# Mutating a minibinder against a phage tail protein

The target was a phage tail protein from Desulfovibrionaceae.

Target sequence: MKRYFSPETKSFYIEGVGSIPADAVPVTLEQHIEMQSAKENGKIIQSDENGKPVAVEPPPEPEPEPPTYEELRQTAILEKWPMAAQLEALTEAAEDPARPEKMNQLLADVQEVKAKYPKPEGE

Starting binder sequence: NLMKKILKKMKLSKKEKKKLKKEIKKAMKALIKIIKRKAKEKGASGMSKEELEDLKDFYDYFKNFYNYLKSLL

All structures and binding outcomes described here were computed, and none was measured.

## 1. Positions 31 and 55

The first variant changed binder leucine 31 to methionine and leucine 55 to glycine. These leucines had rested against target Leu90 and Leu107, respectively. Predicted affinity fell sharply, and the starting design remained the parent. The variant could not be placed reliably on the target. Glycine removes a hydrophobic side chain and tends to weaken helices, making it the likelier cause, although the mutations were not separated.

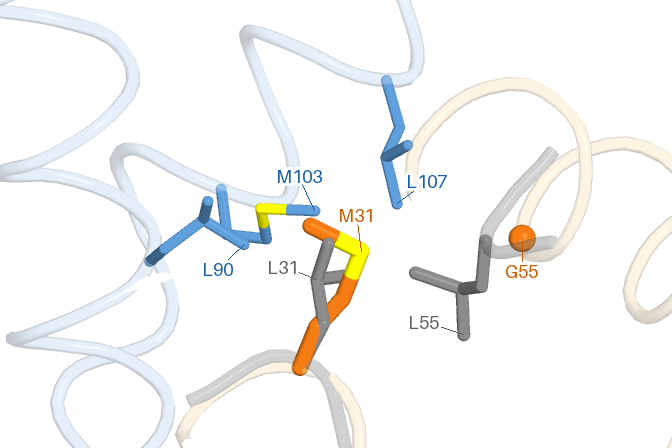
Leucine 31 to methionine and leucine 55 to glycine, with old side chains gray, new ones orange, and target Leu90, Met103 and Leu107 blue. Only one of the repeated predictions is pictured each time, with dashes for its possible hydrogen bonds; the text goes by what most predictions agree on, which may be fewer bonds.

## 2. Positions 23 and 34

In the binder's second helix, glutamate 23 went to glutamine and isoleucine 34 to leucine. Glu23 had touched target Leu87, while Ile34 sat among target Leu90, Ala93, Ala94 and Met103. The variant underperformed the parent in silico. Gln23 still met Leu87, but Leu34 kept only Ala93, suggesting that leucine's different branching suited this hydrophobic patch less well.

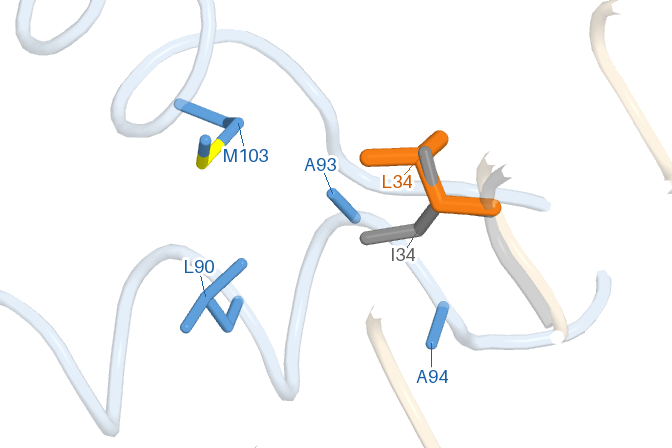
Isoleucine 34 to leucine, beside target Leu90, Ala93, Ala94 and Met103.

## 3. Positions 28 and 41

This variant combined methionine 28 to isoleucine, in the second helix, with glutamate 41 to lysine, in a loop. Neither binder residue had consistently touched the target. Predicted affinity stayed about level, and the parent was kept. The replacements made no lasting contact either, which probably explains why even a charge reversal was tolerated.

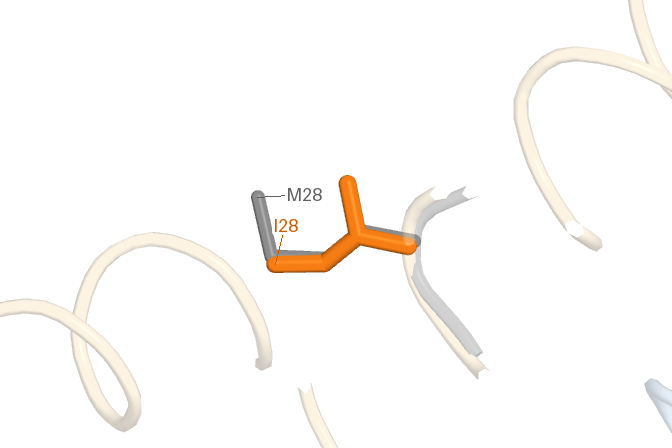
Methionine 28 to isoleucine, with no target residue near enough to be drawn.

## 4. Position 20

Binder leucine 20, which only grazed target Met83 from the second helix, was mutated to valine. The change was predicted to destabilize the complex. Val20 lost that marginal contact, and binder Lys5 and Ile6 lost their packing against target Glu71 and Gln74, although binder Leu2 gained Gln74. The longer leucine may have helped position the first helix.

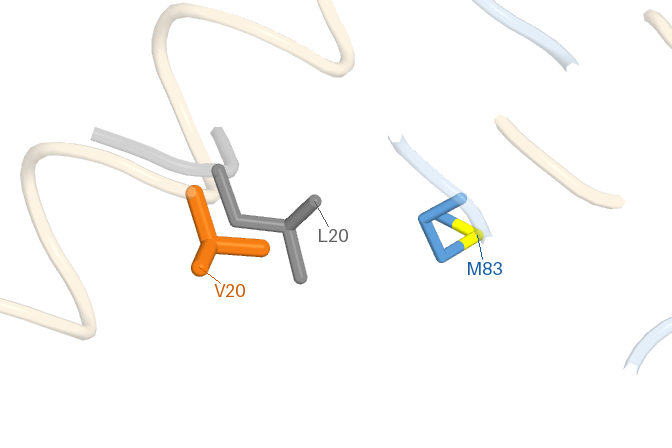
Leucine 20 to valine, near target Met83.

## 5. Positions 6 and 37

Next came isoleucine 6 to glutamine and arginine 37 to phenylalanine. Binder Ile6 had leaned on target Gln74. Binder Arg37 had hydrogen-bonded to the backbone of target Ala93, Ala94 and Glu95 and formed a salt bridge with Asp96. In silico the variant roughly matched the parent, and it was not adopted. Phe37 kept none of the arginine's interactions, while Gln6 hydrogen-bonded to Gln74. A gain may have offset a loss, or Arg37 may have mattered less than its contacts suggested.

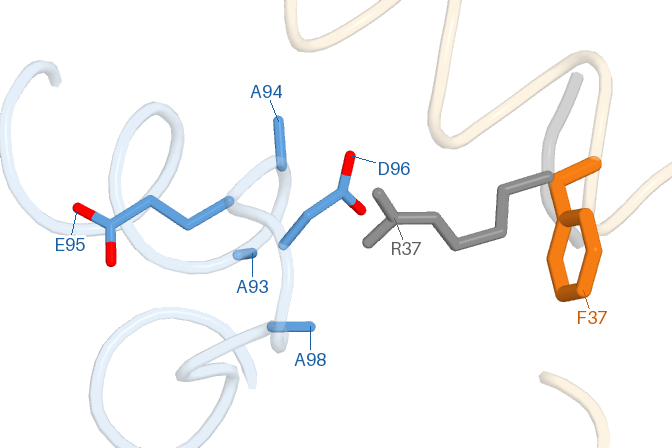
Arginine 37 to phenylalanine, with target Ala93, Ala94, Glu95 and Asp96.

## 6. Positions 2 and 5

The binder's first helix received leucine 2 to lysine and lysine 5 to histidine. Leu2 had lain against target Glu70 and Glu71, and Lys5 had formed a salt bridge with Glu71. Predicted affinity fell. Lys2 made a salt bridge with Glu70 and still touched Glu71, but His5 disengaged, and binder Ile6 lost target Gln74. The new charge pair apparently could not repay those losses.

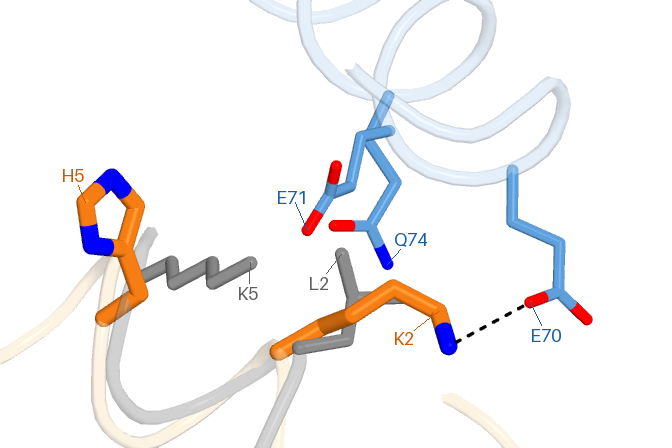
Leucine 2 to lysine and lysine 5 to histidine, with target Glu70, Glu71 and Gln74.

## 7. Positions 27 and 58

Alanine 27 to glycine was paired with phenylalanine 58 to leucine. Binder Ala27 had brushed target Leu87 and Leu90, while Phe58, in the binder's third helix, contacted target Leu106, Leu107 and Val110. The pair was predicted to stabilize the complex, and this variant became the parent. Gly27 remained at the edge of contact, Leu58 switched to target Leu90, and binder Phe62 gained target Gln86. Smaller residues may have let the helices settle more comfortably, but neither mutation can be credited alone.

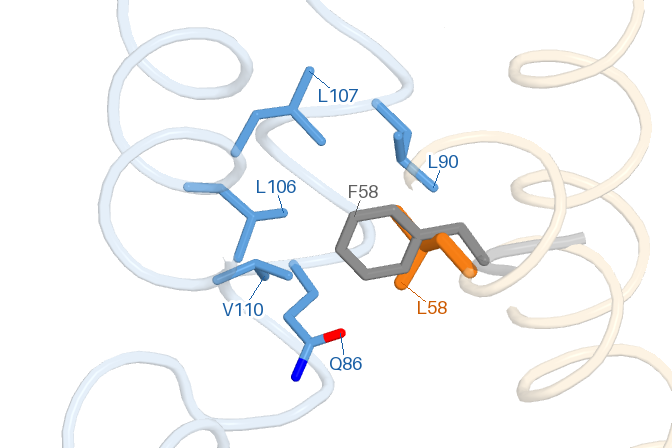
Phenylalanine 58 to leucine, with target Gln86, Leu90, Leu106, Leu107 and Val110.

## 8. Positions 30 and 62

In the new parent, alanine 30 was changed to threonine and phenylalanine 62 to leucine. Ala30 had touched target Leu90, and Phe62 had spanned target Met83, Gln86, Leu87 and Leu90. The variant underperformed by a wide margin in silico, and no dependable bound arrangement emerged. Removing the ring may have left a central gap, while threonine may have crowded Leu90.

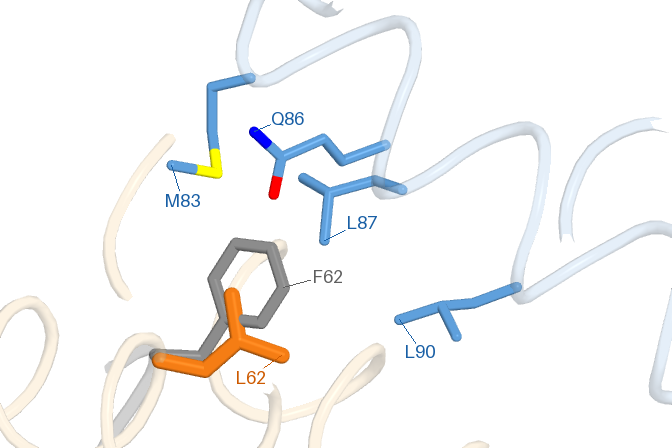
Phenylalanine 62 to leucine, among target Met83, Gln86, Leu87 and Leu90.

## 9. Positions 33 and 62

Here the mutations were lysine 33 to arginine and phenylalanine 62 to histidine. Binder Lys33 had touched target Ala94, hydrogen-bonded to its backbone and formed a salt bridge with target Asp96, while Phe62 covered the patch around target Leu87. Predicted affinity dropped. Arg33 kept the Ala94 contacts, but neither it nor binder Arg37 paired with Asp96. His62 retained target Met83 and hydrogen-bonded to Gln86 while losing Leu87 and Leu90. Either the lost charge pairing or the more polar ring could have been responsible.

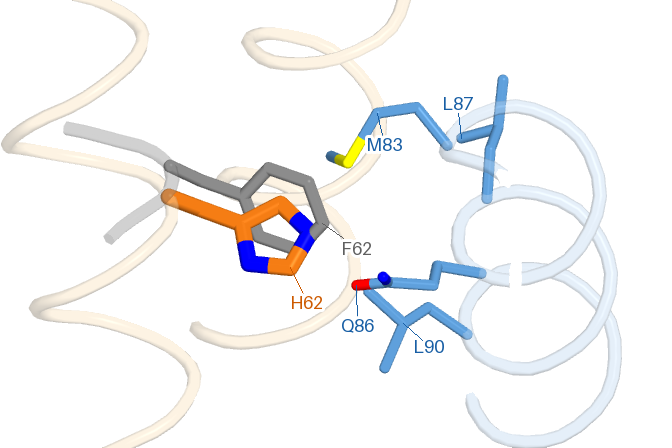
Phenylalanine 62 to histidine, among target Met83, Gln86, Leu87 and Leu90.

## 10. Position 34

Isoleucine 34 to leucine was now tried alone, at the binder site facing target Leu90, Ala93, Ala94 and Met103. It was predicted to destabilize the complex. Leu34 held only Ala93 and Met103, and binder Phe62 lost target Gln86. Because leucine and isoleucine are isomers, the result points to shape, beyond hydrophobicity, as important here.

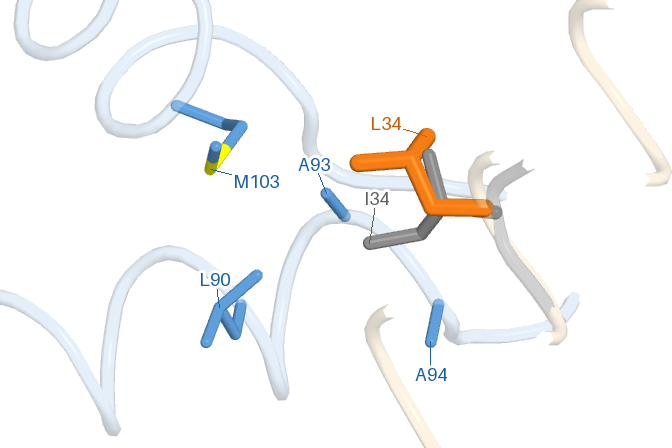
Isoleucine 34 to leucine, facing target Leu90, Ala93, Ala94 and Met103.

## 11. Position 23

Binder glutamate 23, by now only skimming target Leu87, was shortened to aspartate. Predicted affinity hardly moved, so the parent stayed. Asp23 kept the same charge and the same faint contact, consistent with a peripheral position where length matters little.

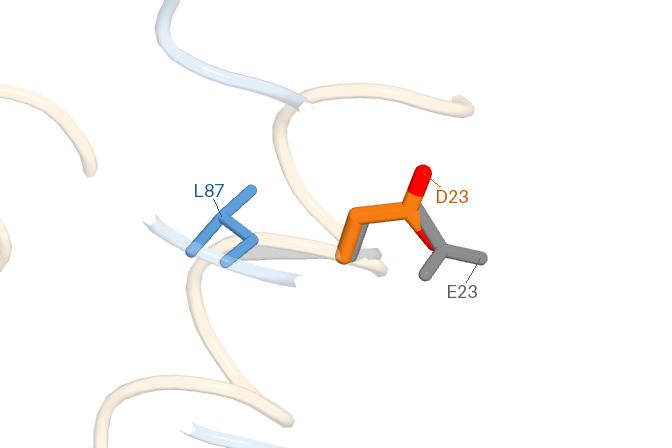
Glutamate 23 to aspartate, near target Leu87.

## 12. Positions 2 and 33

This variant carried leucine 2 to tyrosine and lysine 33 to glutamine. Binder Leu2 had contacted target Glu71 and Gln74, and binder Lys33 had engaged target Ala94 and Asp96. The combination underperformed in silico. Tyr2 preserved the leucine's contacts, but Gln33 scarcely reached Ala94, and the salt bridges from binder positions 33 and 37 to Asp96 disappeared. As in variant 9, replacing Lys33 may have loosened the hold on this target loop, though the tyrosine could also have contributed.

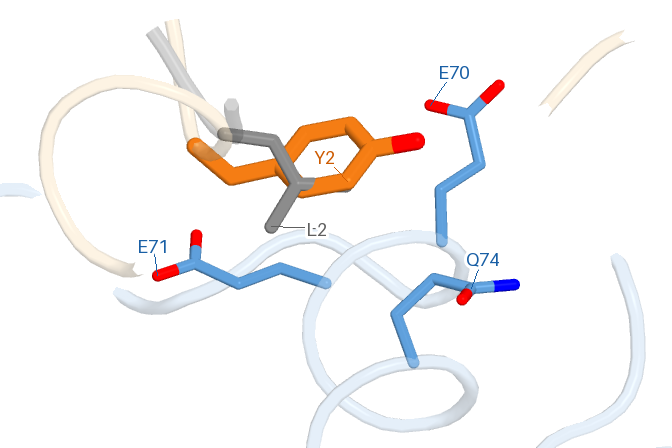
Leucine 2 to tyrosine, with target Glu70, Glu71 and Gln74.

## 13. Position 34

Isoleucine 34 to phenylalanine placed a ring where the binder met target Leu90, Ala93, Ala94 and Met103. The variant performed about as well as the parent in silico and was not carried forward. Like leucine, Phe34 lost Leu90 and Ala94, but it also reached target Leu107. That added contact may explain why it was tolerated when leucine was not.

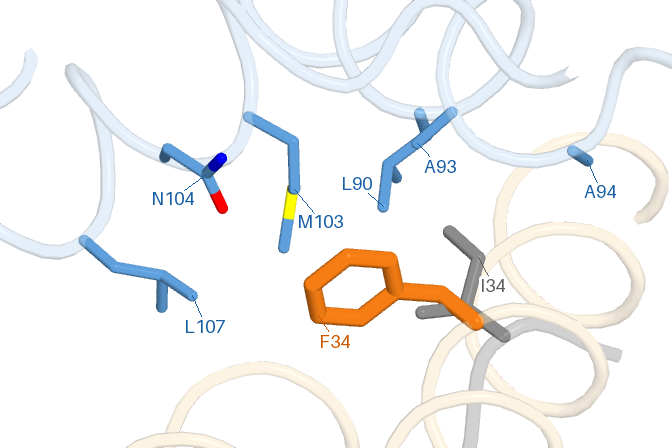
Isoleucine 34 to phenylalanine, with target Leu90, Ala93, Ala94, Met103 and Leu107.

## 14. Position 61

Tyrosine 61 to phenylalanine removed a hydroxyl from a third-helix binder residue lying against target Gln74 and Met83. Predicted affinity rose, and the variant became the parent. Phe61 had the same partners, so contacts alone did not explain the gain. One possibility is that the hydroxyl had been partly buried, giving up water without a good hydrogen bond in return.

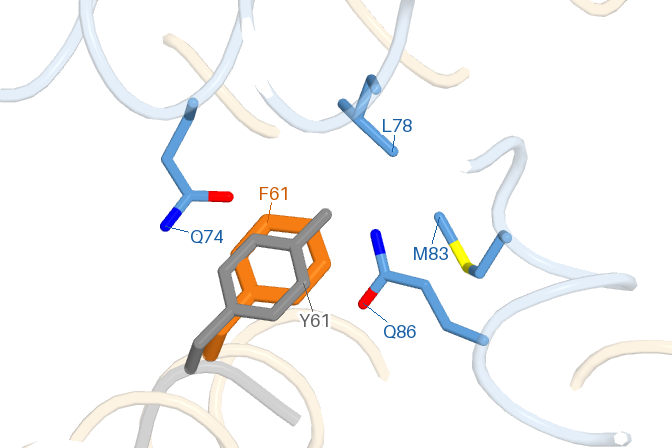
Tyrosine 61 to phenylalanine, with target Gln74, Leu78, Met83 and Gln86.

## 15. Positions 2 and 65

Leucine 2 to phenylalanine came together with phenylalanine 65 to methionine. Binder Leu2 had touched target Glu71 and Gln74, and binder Phe65 had touched target Met83. The variant outperformed the parent in silico and replaced it. Both new residues kept those partners. Elsewhere, binder Met10, Asp54 and Phe61 gained target Met83, Val110 and Leu78, respectively, while some contacts with Met83 and Leu90 were lost. Flexible methionine may have allowed better packing, although the mutations were not tested separately.

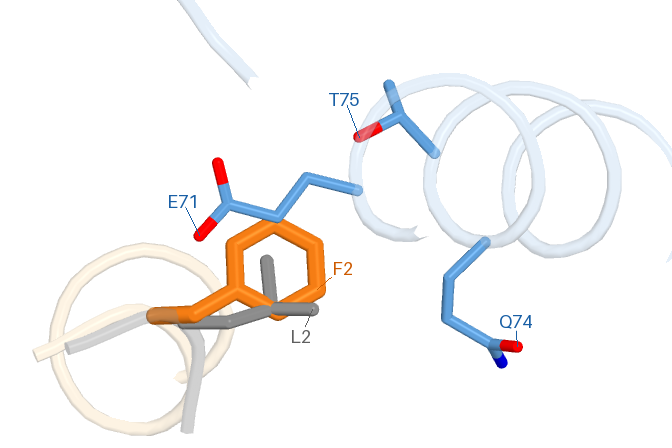
Leucine 2 to phenylalanine, with target Glu71, Gln74 and Thr75.

## 16. Positions 37 and 61

The next mutations were arginine 37 to tyrosine and phenylalanine 61 to tyrosine. Binder Arg37 had engaged target Asp96 and the preceding backbone, and binder Phe61 had covered target Gln74, Leu78 and Met83. Together they were predicted to destabilize the complex. Tyr37 only brushed Asp96, and Tyr61 kept just Gln74. Given variant 14, the restored hydroxyl probably carried a cost, to which losing the arginine may have added.

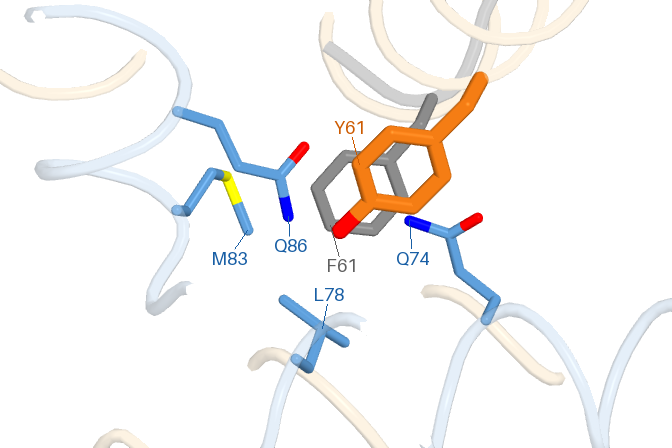
Phenylalanine 61 to tyrosine, with target Gln74, Leu78, Met83 and Gln86.

## 17. Positions 50 and 53

Glutamate 50 to glutamine and glutamate 53 to glutamine removed charges from the binder's third helix. Glu50 had hydrogen-bonded to target Gln111, and Glu53 had formed a salt bridge with target Lys114. Predicted affinity was essentially unchanged, and the parent was retained. Both interactions were lost, though Gln50 still touched Gln111. Binder Asp57 now paired with Lys114, suggesting that neighboring acidic residues can stand in for one another.

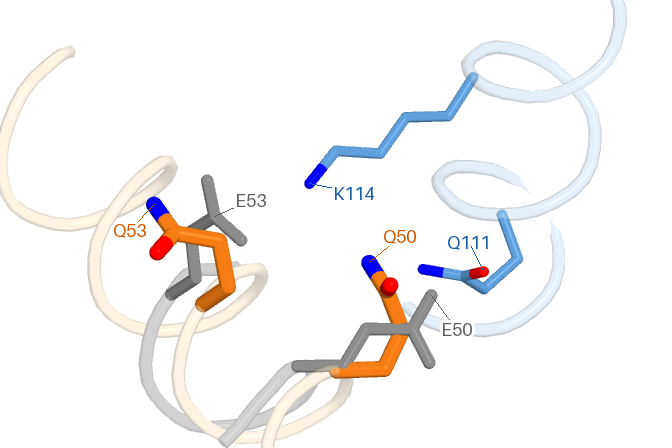
Glutamate 50 to glutamine and glutamate 53 to glutamine, with target Gln111 and Lys114.

## 18. Positions 2 and 23

Phenylalanine 2 to leucine was combined with glutamate 23 to lysine. Binder Phe2 had rested on target Glu71 and Gln74, while binder Glu23 grazed target Leu87. The variant came out about even in silico and was not adopted. Both replacements kept those contacts, and binder Lys5 formed a salt bridge with Glu71. Unless Lys23 masked a loss, the ring at position 2 added little, which points tentatively to Met65 as the useful change in variant 15.

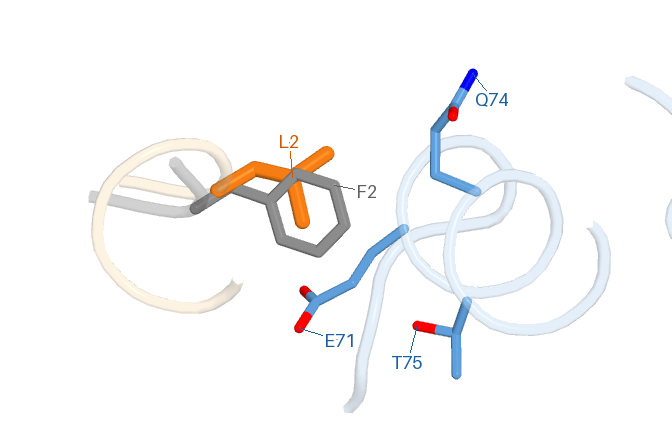
Phenylalanine 2 to leucine, with target Glu71, Gln74 and Thr75.

## The final design and what the predictions favor

Variant 15 was the best overall, with a confidently modelled interface and a predicted affinity far above that of the starting design. It carried leucine 2 to phenylalanine, alanine 27 to glycine, phenylalanine 58 to leucine, tyrosine 61 to phenylalanine and phenylalanine 65 to methionine.

Final binder sequence: NFMKKILKKMKLSKKEKKKLKKEIKKGMKALIKIIKRKAKEKGASGMSKEELEDLKDLYDFFKNMYNYLKSLL

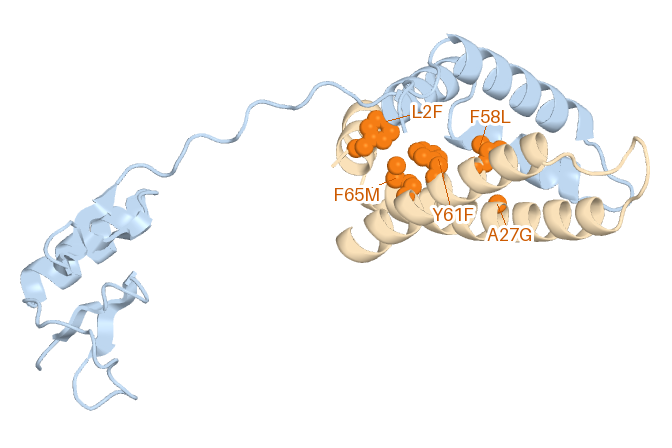
The final complex, with the target pale blue, the binder pale orange and the side chains that differ from the start as orange spheres.

The predictions favor a well-fitted hydrophobic center. Binder Ile6, Met10, Phe61, Phe62 and Met65 covered the target surface around Leu78, Met83 and Leu87. Phenylalanine was preferred to tyrosine at position 61, the only gain traced to a single mutation. Binder Leu31, Ile34 and Leu55 extended the nonpolar face over target Leu90, Met103 and Leu107, with position 34 accepting isoleucine or phenylalanine. More bulk was not always helpful, since the smaller Gly27 and Leu58 were favored as a pair.

Around that center, the predictions favor complementary charges. Binder Lys33 and Arg37 met target Asp96 and the nearby backbone, with the evidence more consistent for keeping the lysine. Acidic residues around binder Asp54 faced target Gln111 and Lys114, though not all were needed. Binder positions 23, 28 and 41 appeared tolerant, and position 2 seemed to accept leucine or phenylalanine.

In the binder, the predictions argue directly against valine at position 20, leucine at 34 and tyrosine at 61. Less certainly, because these mutations came in pairs, they discourage glycine at 55, a smaller or more polar residue at 62, replacing Lys33, and combining Lys2 with His5.